Nanobody design against a ChrR-like cupin protein

The target was a ChrR-like cupin domain-containing protein from an unclassified Paraburkholderia, and the sequence used may be just one domain of it. The site spanned several strands and loops, mostly in the N-terminal part of the chain.

Target sequence: MLIKRQTETEWIEAGVPGVQNAILWGTKQGDGGHLTRFEANARAPRHSHVGAWEQIYVVQGHLKLGGIDIRTGDTVYSQGDDEHDAVAIEETIVLVTHHGGTQPGE

Starting nanobody: QVQLVESGGGSVQAGGSLRLSCAASGSGFSVLYWGWFRQAPGKEREGVAALFIGLGTKYYANSVKGRFTVSLDNAKNTVYLQMNSLKPEDTALYYCAAFVIPDDDGEVSPADLYWGQGTQVTVSA

A model of the two together, with the target as the first chain:
């Protein structure tokens, strides 16, 4: 059993304005979980490789993902063939888990 | 225990190119996420580029998009930042960060954040 406490969360800038990431856990096979935090109106392109699977859970806030409203408590599960922008309508925190990526180290 | 060491900085004229390296030294770990950052005197740190391992997602600051490219040599635990078409406003201390896990057999491990010490890039007009 792995526990990552909220007080141990380390946020760093994603390189896109108003977006930060905090990596929580992973495996050397490329599975992992991270948090992404958006300021209101922040936009991040969403992109993944073929064979990767993502679950996005909205911890708090309101995100438009590919034009679809996703709010606190909502879950999105997607395969890596979707390329959608994420636009935060308000300050938003999401939990992202991923598995199954096919491109090692990239 | 994990140490990040940047190299490849230096002085170059505007329009020139540099390639930075960040090597994660030590053994028994895997990197989940690499980030490149920079800080000019009197300015706040800014993110420049990032790479998610596994997902393969790359991010670039708008100010460097199209000019800078992040790449990975996974066998050497080394991330690179290729900087082309350099401008005087790119002058800064550049440093890397990495989230790493210990190498445990098939085990989920907590990620920890490490920072490098930086390498200076100076771009003359």

All structures and effects described here were computed from models of the interface, and none was measured. Numbering runs sequentially along each chain, without an antibody scheme. Every substitution was in the nanobody, and each variant was built on and compared with the best design so far.

Leucine in place of Tyr33 in CDR1, with isoleucine in place of Val108 in CDR3, was predicted to impair binding. The tyrosine had packed against target Ile12 and Ile23 and hydrogen-bonded to Asn21, whereas leucine, shorter and without a hydroxyl, kept only Ile23. Ile108 met target Trp25 just as valine had. Position 33 was the likelier cause, though it was not tested alone.

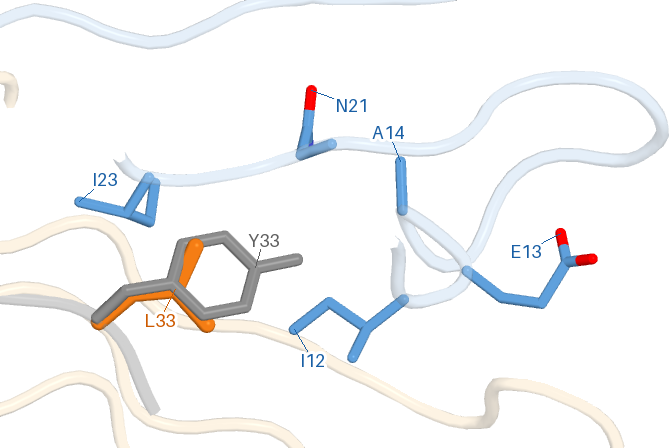
Leucine in place of Tyr33 near target Ile12, Asn21 and Ile23, with the old side chain gray, the new one orange and target residues blue. The close-ups each come from a single predicted structure, whose polar contacts are dashed; a bond that most other predictions lack is treated as absent in the text.

With proline in place of Val108, predicted affinity increased. Proline kept the contact with target Trp25 and added Thr27, although nanobody Tyr59 lost touch with target Val16. Its ring may have fitted this surface better while stiffening CDR3. This variant became the best design so far.

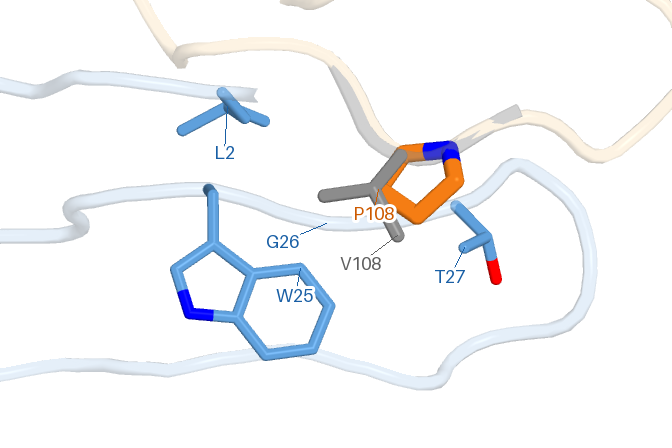
Proline in place of Val108, near target Trp25, Gly26 and Thr27.

Phenylalanine in place of Leu32 in CDR1, with tyrosine in place of Phe99 in CDR3, was predicted to diminish binding. Phe32 kept leucine's contacts with target Ile23 and Gly26 and also reached Gly30, Asp31, Gly32 and His98. Tyr99 traded packing on target Glu10 for a hydrogen bond to its backbone, while nanobody Leu113 lost its own backbone bond to that glutamate. Either larger side chain might have crowded the interface.

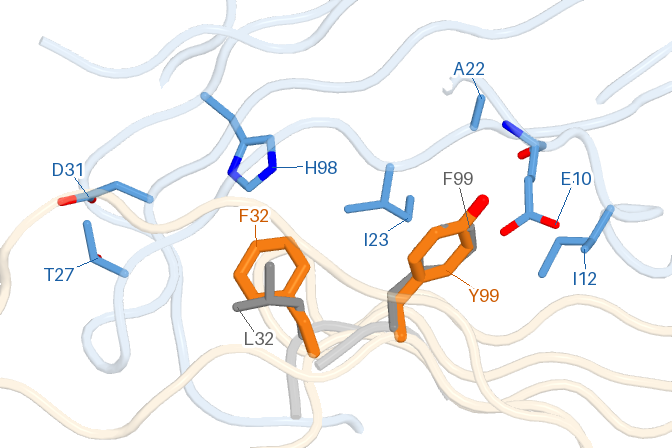
Phenylalanine in place of Leu32 and tyrosine in place of Phe99, near target Glu10, Ile12, Ile23 and His98.

Aspartate in place of Gly106 in CDR3 left predicted affinity essentially unchanged. The glycine had only grazed target Thr27, Lys28 and Gln29, and aspartate formed a hydrogen bond to Gln29. Such a bond may gain little over bonding to water, and the substitution was not kept.

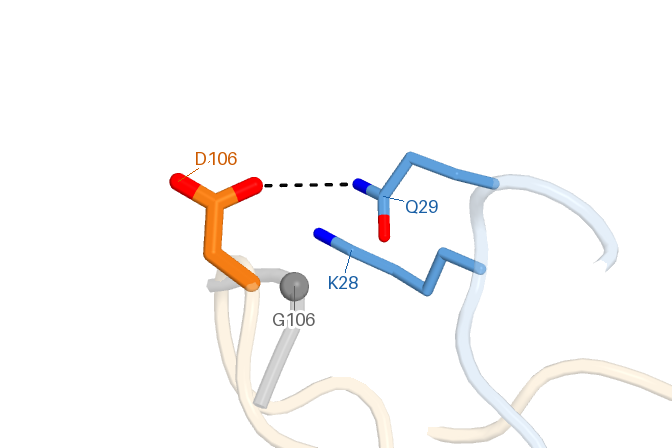
Aspartate in place of Gly106, near target Lys28 and Gln29.

Predicted affinity decreased sharply with histidine in place of Phe99 and phenylalanine in place of Pro110, both in CDR3. Phe99 had packed against target Glu10, Ile12, Ala22 and Ile23, but the smaller, more polar histidine held only Ile23. Hydrogen bonds from nanobody Tyr33 to target Asn21 and from nanobody Leu113 to target Glu10 also disappeared. Phe110 extended proline's contact with target Leu2 to Ile3 and Lys4, so the losses pointed toward position 99 without isolating it.

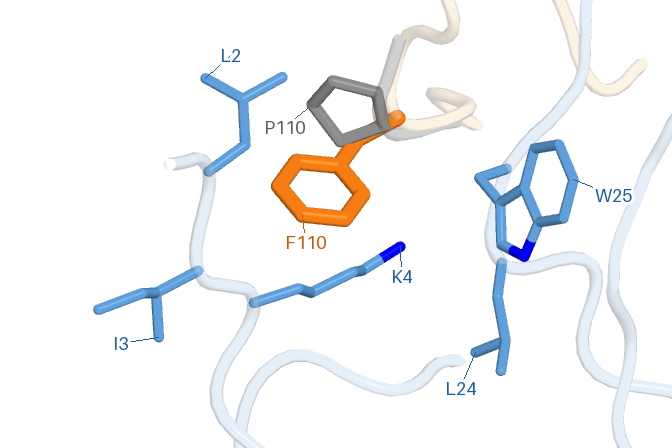
Phenylalanine in place of Pro110, near target Leu2, Ile3 and Lys4.

Threonine in place of Ser30 in CDR1 made no real difference to predicted binding. Both residues rested against target Lys28, the extra methyl group found no new partner, and serine stayed.

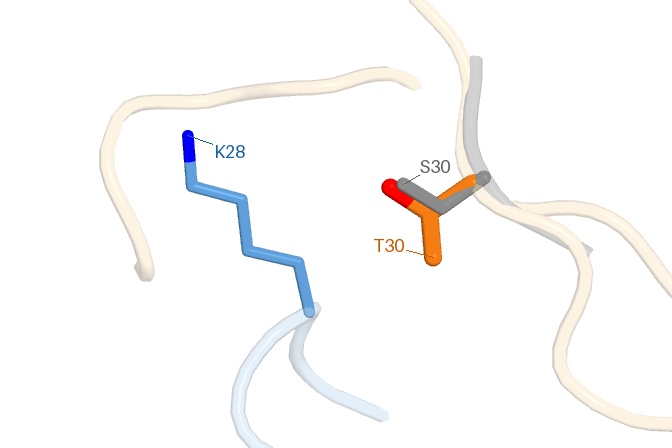
Threonine in place of Ser30, beside target Lys28.

Predicted affinity held steady with glutamine in place of Thr57 in CDR2. Threonine had lain at the fringe of target His47 and His49, while the longer glutamine hydrogen-bonded to the His47 backbone. Nanobody Phe99 lost contact with target Ala22, perhaps offsetting the gain. Threonine was retained.

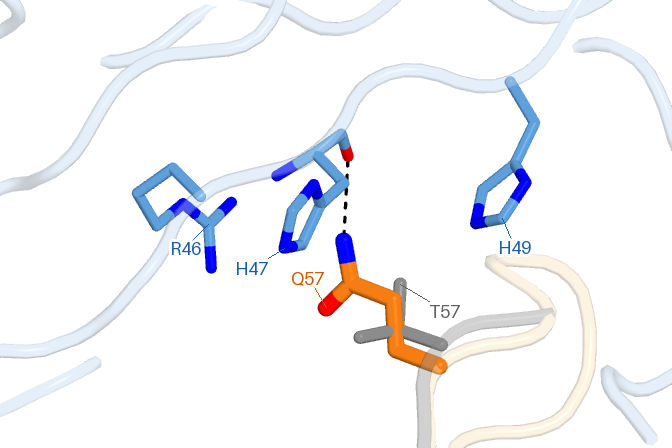
Glutamine in place of Thr57, near target Arg46, His47 and His49.

Alanine in place of Gly106 and proline in place of Ser109, both in CDR3, were predicted to impair binding severely. Ala106 had no stable target contact. Ser109 had made a backbone-to-backbone hydrogen bond with target Gly26, whereas proline merely brushed Leu2, and neighboring Pro108 came away from target Trp25 and Thr27. Proline lacks an amide hydrogen and restricts the backbone, so it probably disrupted this stretch, although alanine may have contributed.

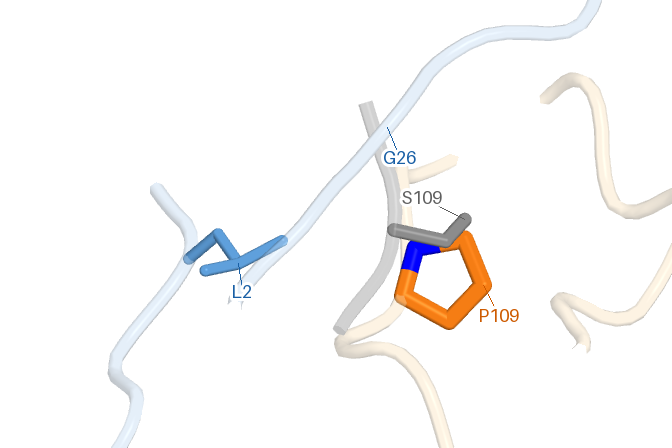
Proline in place of Ser109, near target Leu2 and Gly26.

Methionine in place of Gly54 in CDR2 was predicted to be neutral for binding. Glycine had hardly touched the target, while methionine packed against target Gly30 and His98. Nanobody Leu32 lost target Gly26 at the same time. There seemed to be room here but little to gain, and glycine stayed.

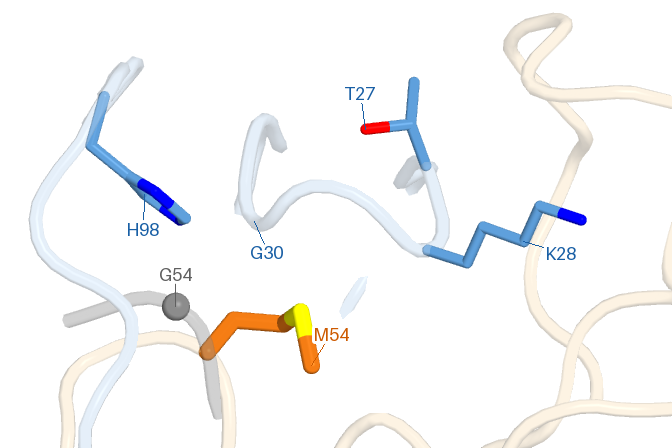
Methionine in place of Gly54, near target Gly30 and His98.

Glycine in place of Leu113 in CDR3 decreased predicted affinity. Leucine had packed against target Glu10 and Ile12 and hydrogen-bonded to Glu10 through its backbone. Glycine kept only a faint contact with Glu10, and the salt bridge from framework Arg45 to target Glu13 was lost too. The leucine side chain probably both covered Ile12 and steadied the nearby backbone.

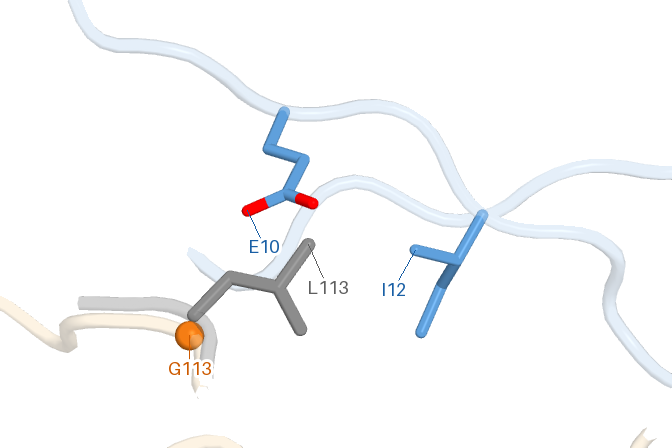
Glycine in place of Leu113, near target Glu10 and Ile12.

Arginine in place of Asp105 in CDR3 had no appreciable effect on predicted binding. Aspartate had only skimmed target Lys28, and arginine made no lasting contact. Tolerance of a charge reversal suggested that this position faced solvent. The substitution was not carried forward.

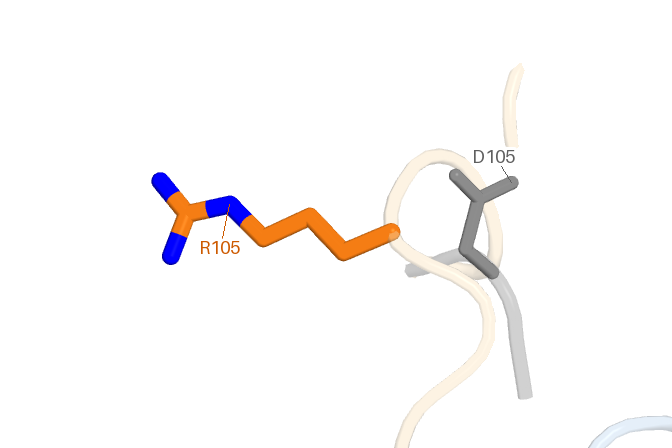
Arginine in place of Asp105, with the old nanobody overlaid on the new pose and no target residue near enough to draw.

Valine in place of Ile53 in CDR2, with leucine in place of Pro110 in CDR3, was predicted to boost binding. Valine gave up isoleucine's contact with target Pro104. Leucine kept target Leu2 and added Ile3, and nanobody Tyr59 regained target Val16. Fuller coverage of the target's hydrophobic N-terminus was a plausible explanation, but neither substitution was tested alone. Both joined Pro108 in the best design so far.

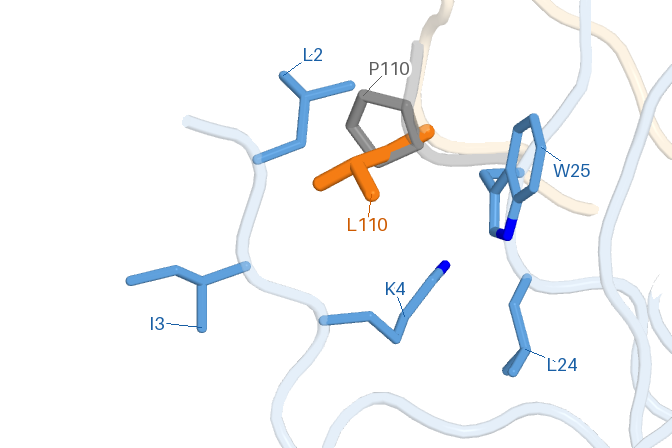
Leucine in place of Pro110, near target Leu2, Ile3 and Lys4.

With valine in place of Phe99, predicted affinity decreased steeply. Valine touched target Ile23 but no longer reached Glu10, Ile12 or Ala22. Nanobody Leu32, Tyr33 and Phe37 also lost packing on target Ile23, Asn21 and Ile12, respectively, suggesting that the phenyl ring had supported a whole cluster of side chains.

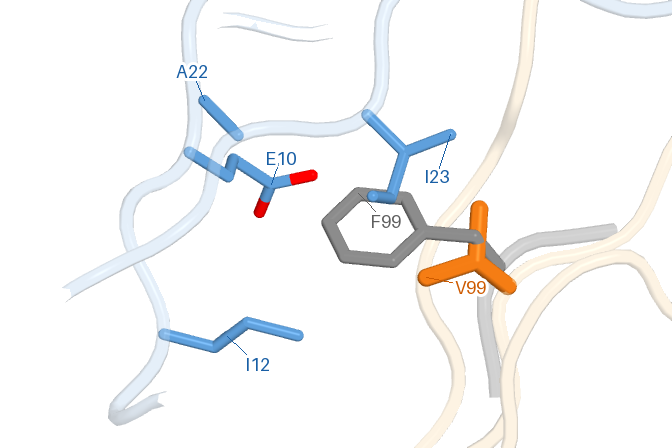
Valine in place of Phe99, near target Glu10, Ile12, Ala22 and Ile23.

Arginine in place of Gly54 left predicted binding about where it was. Unlike glycine, it packed against target Gln29 and Gly30 and hydrogen-bonded to the Lys28 backbone. However, nanobody Asp103 lost its salt bridge to target Lys28, and nanobody Leu32 again lost target Gly26. Gains and losses may have canceled, and glycine was kept.

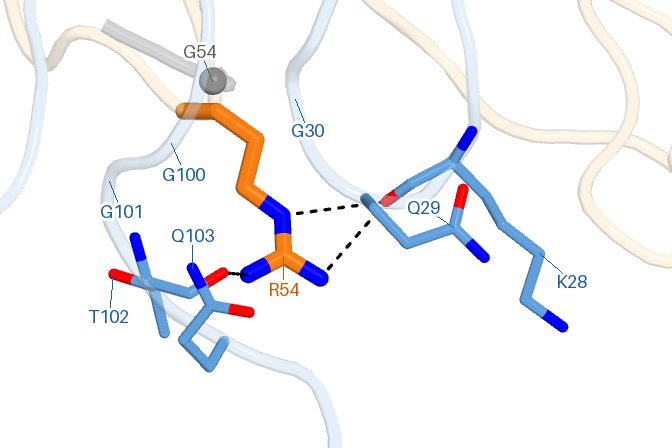
Arginine in place of Gly54, near target Lys28, Gln29 and Gly30.

Methionine in place of Phe99 was predicted to diminish binding greatly. Of the ring's partners on the target, it too kept only Ile23. A long hydrophobic side chain was apparently not enough, and the broad, flat shape of phenylalanine seemed to matter.

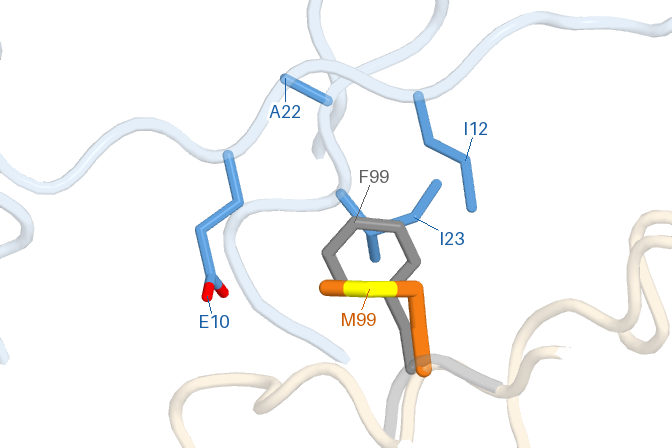
Methionine in place of Phe99, near target Glu10, Ile12, Ala22 and Ile23.

Tyrosine in place of Ile101 in CDR3 brought a large decrease in predicted affinity. Isoleucine had packed only on target Thr27, whereas tyrosine covered Gly26, Thr27 and Lys28 and hydrogen-bonded to the backbone of the latter two. Nanobody Ser30 and Asp103 lost their contacts with target Lys28. The ring may have crowded this loop, but the contacts did not fully explain so large a drop.

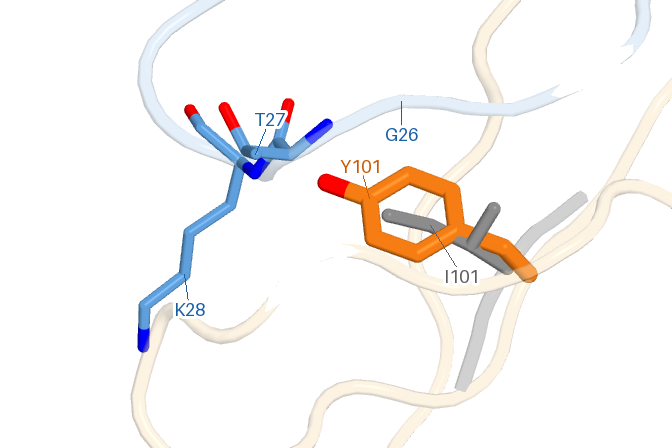
Tyrosine in place of Ile101, near target Gly26, Thr27 and Lys28.

The best design overall carried valine in place of Ile53, proline in place of Val108 and leucine in place of Pro110. It was predicted to improve binding greatly over the starting nanobody, and its interface was modeled with confidence.

Final nanobody: QVQLVESGGGSVQAGGSLRLSCAASGSGFSVLYWGWFRQAPGKEREGVAALFVGLGTKYYANSVKGRFTVSLDNAKNTVYLQMNSLKPEDTALYYCAAFVIPDDDGEPSLADLYWGQGTQVTVSA

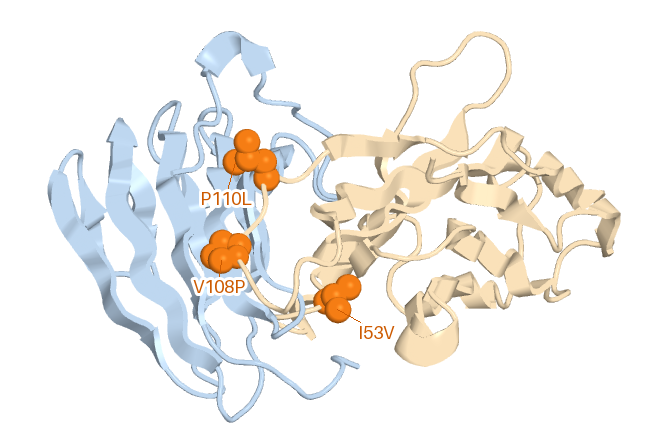
The final complex, with the target pale blue, the nanobody pale orange and side chains that differ from the start as orange spheres.

Overall, the predictions favored a close hydrophobic fit over target Ile12 and Ile23. On the nanobody, this meant phenylalanine at 99, leucine at 113 and probably tyrosine at 33, which also bonded to target Asn21, supported by Leu32, Phe37, Phe52 and Trp115. They also favored proline at 108 against target Trp25 and Thr27, isoleucine rather than tyrosine at 101, and possibly leucine at 110, paired with valine at 53. The backbone bonds from nanobody Ser109 and Ala111 to target Gly26 and Leu24 appeared worth preserving.

The changes to avoid, on these predictions, were replacing Phe99, removing the Leu113 side chain, putting a bulky ring at 101 and probably putting proline at 109. Nanobody positions 30, 54, 57 and 105, and 106 when changed alone, tolerated the substitutions tried, but added contacts around this rim brought no predicted gain.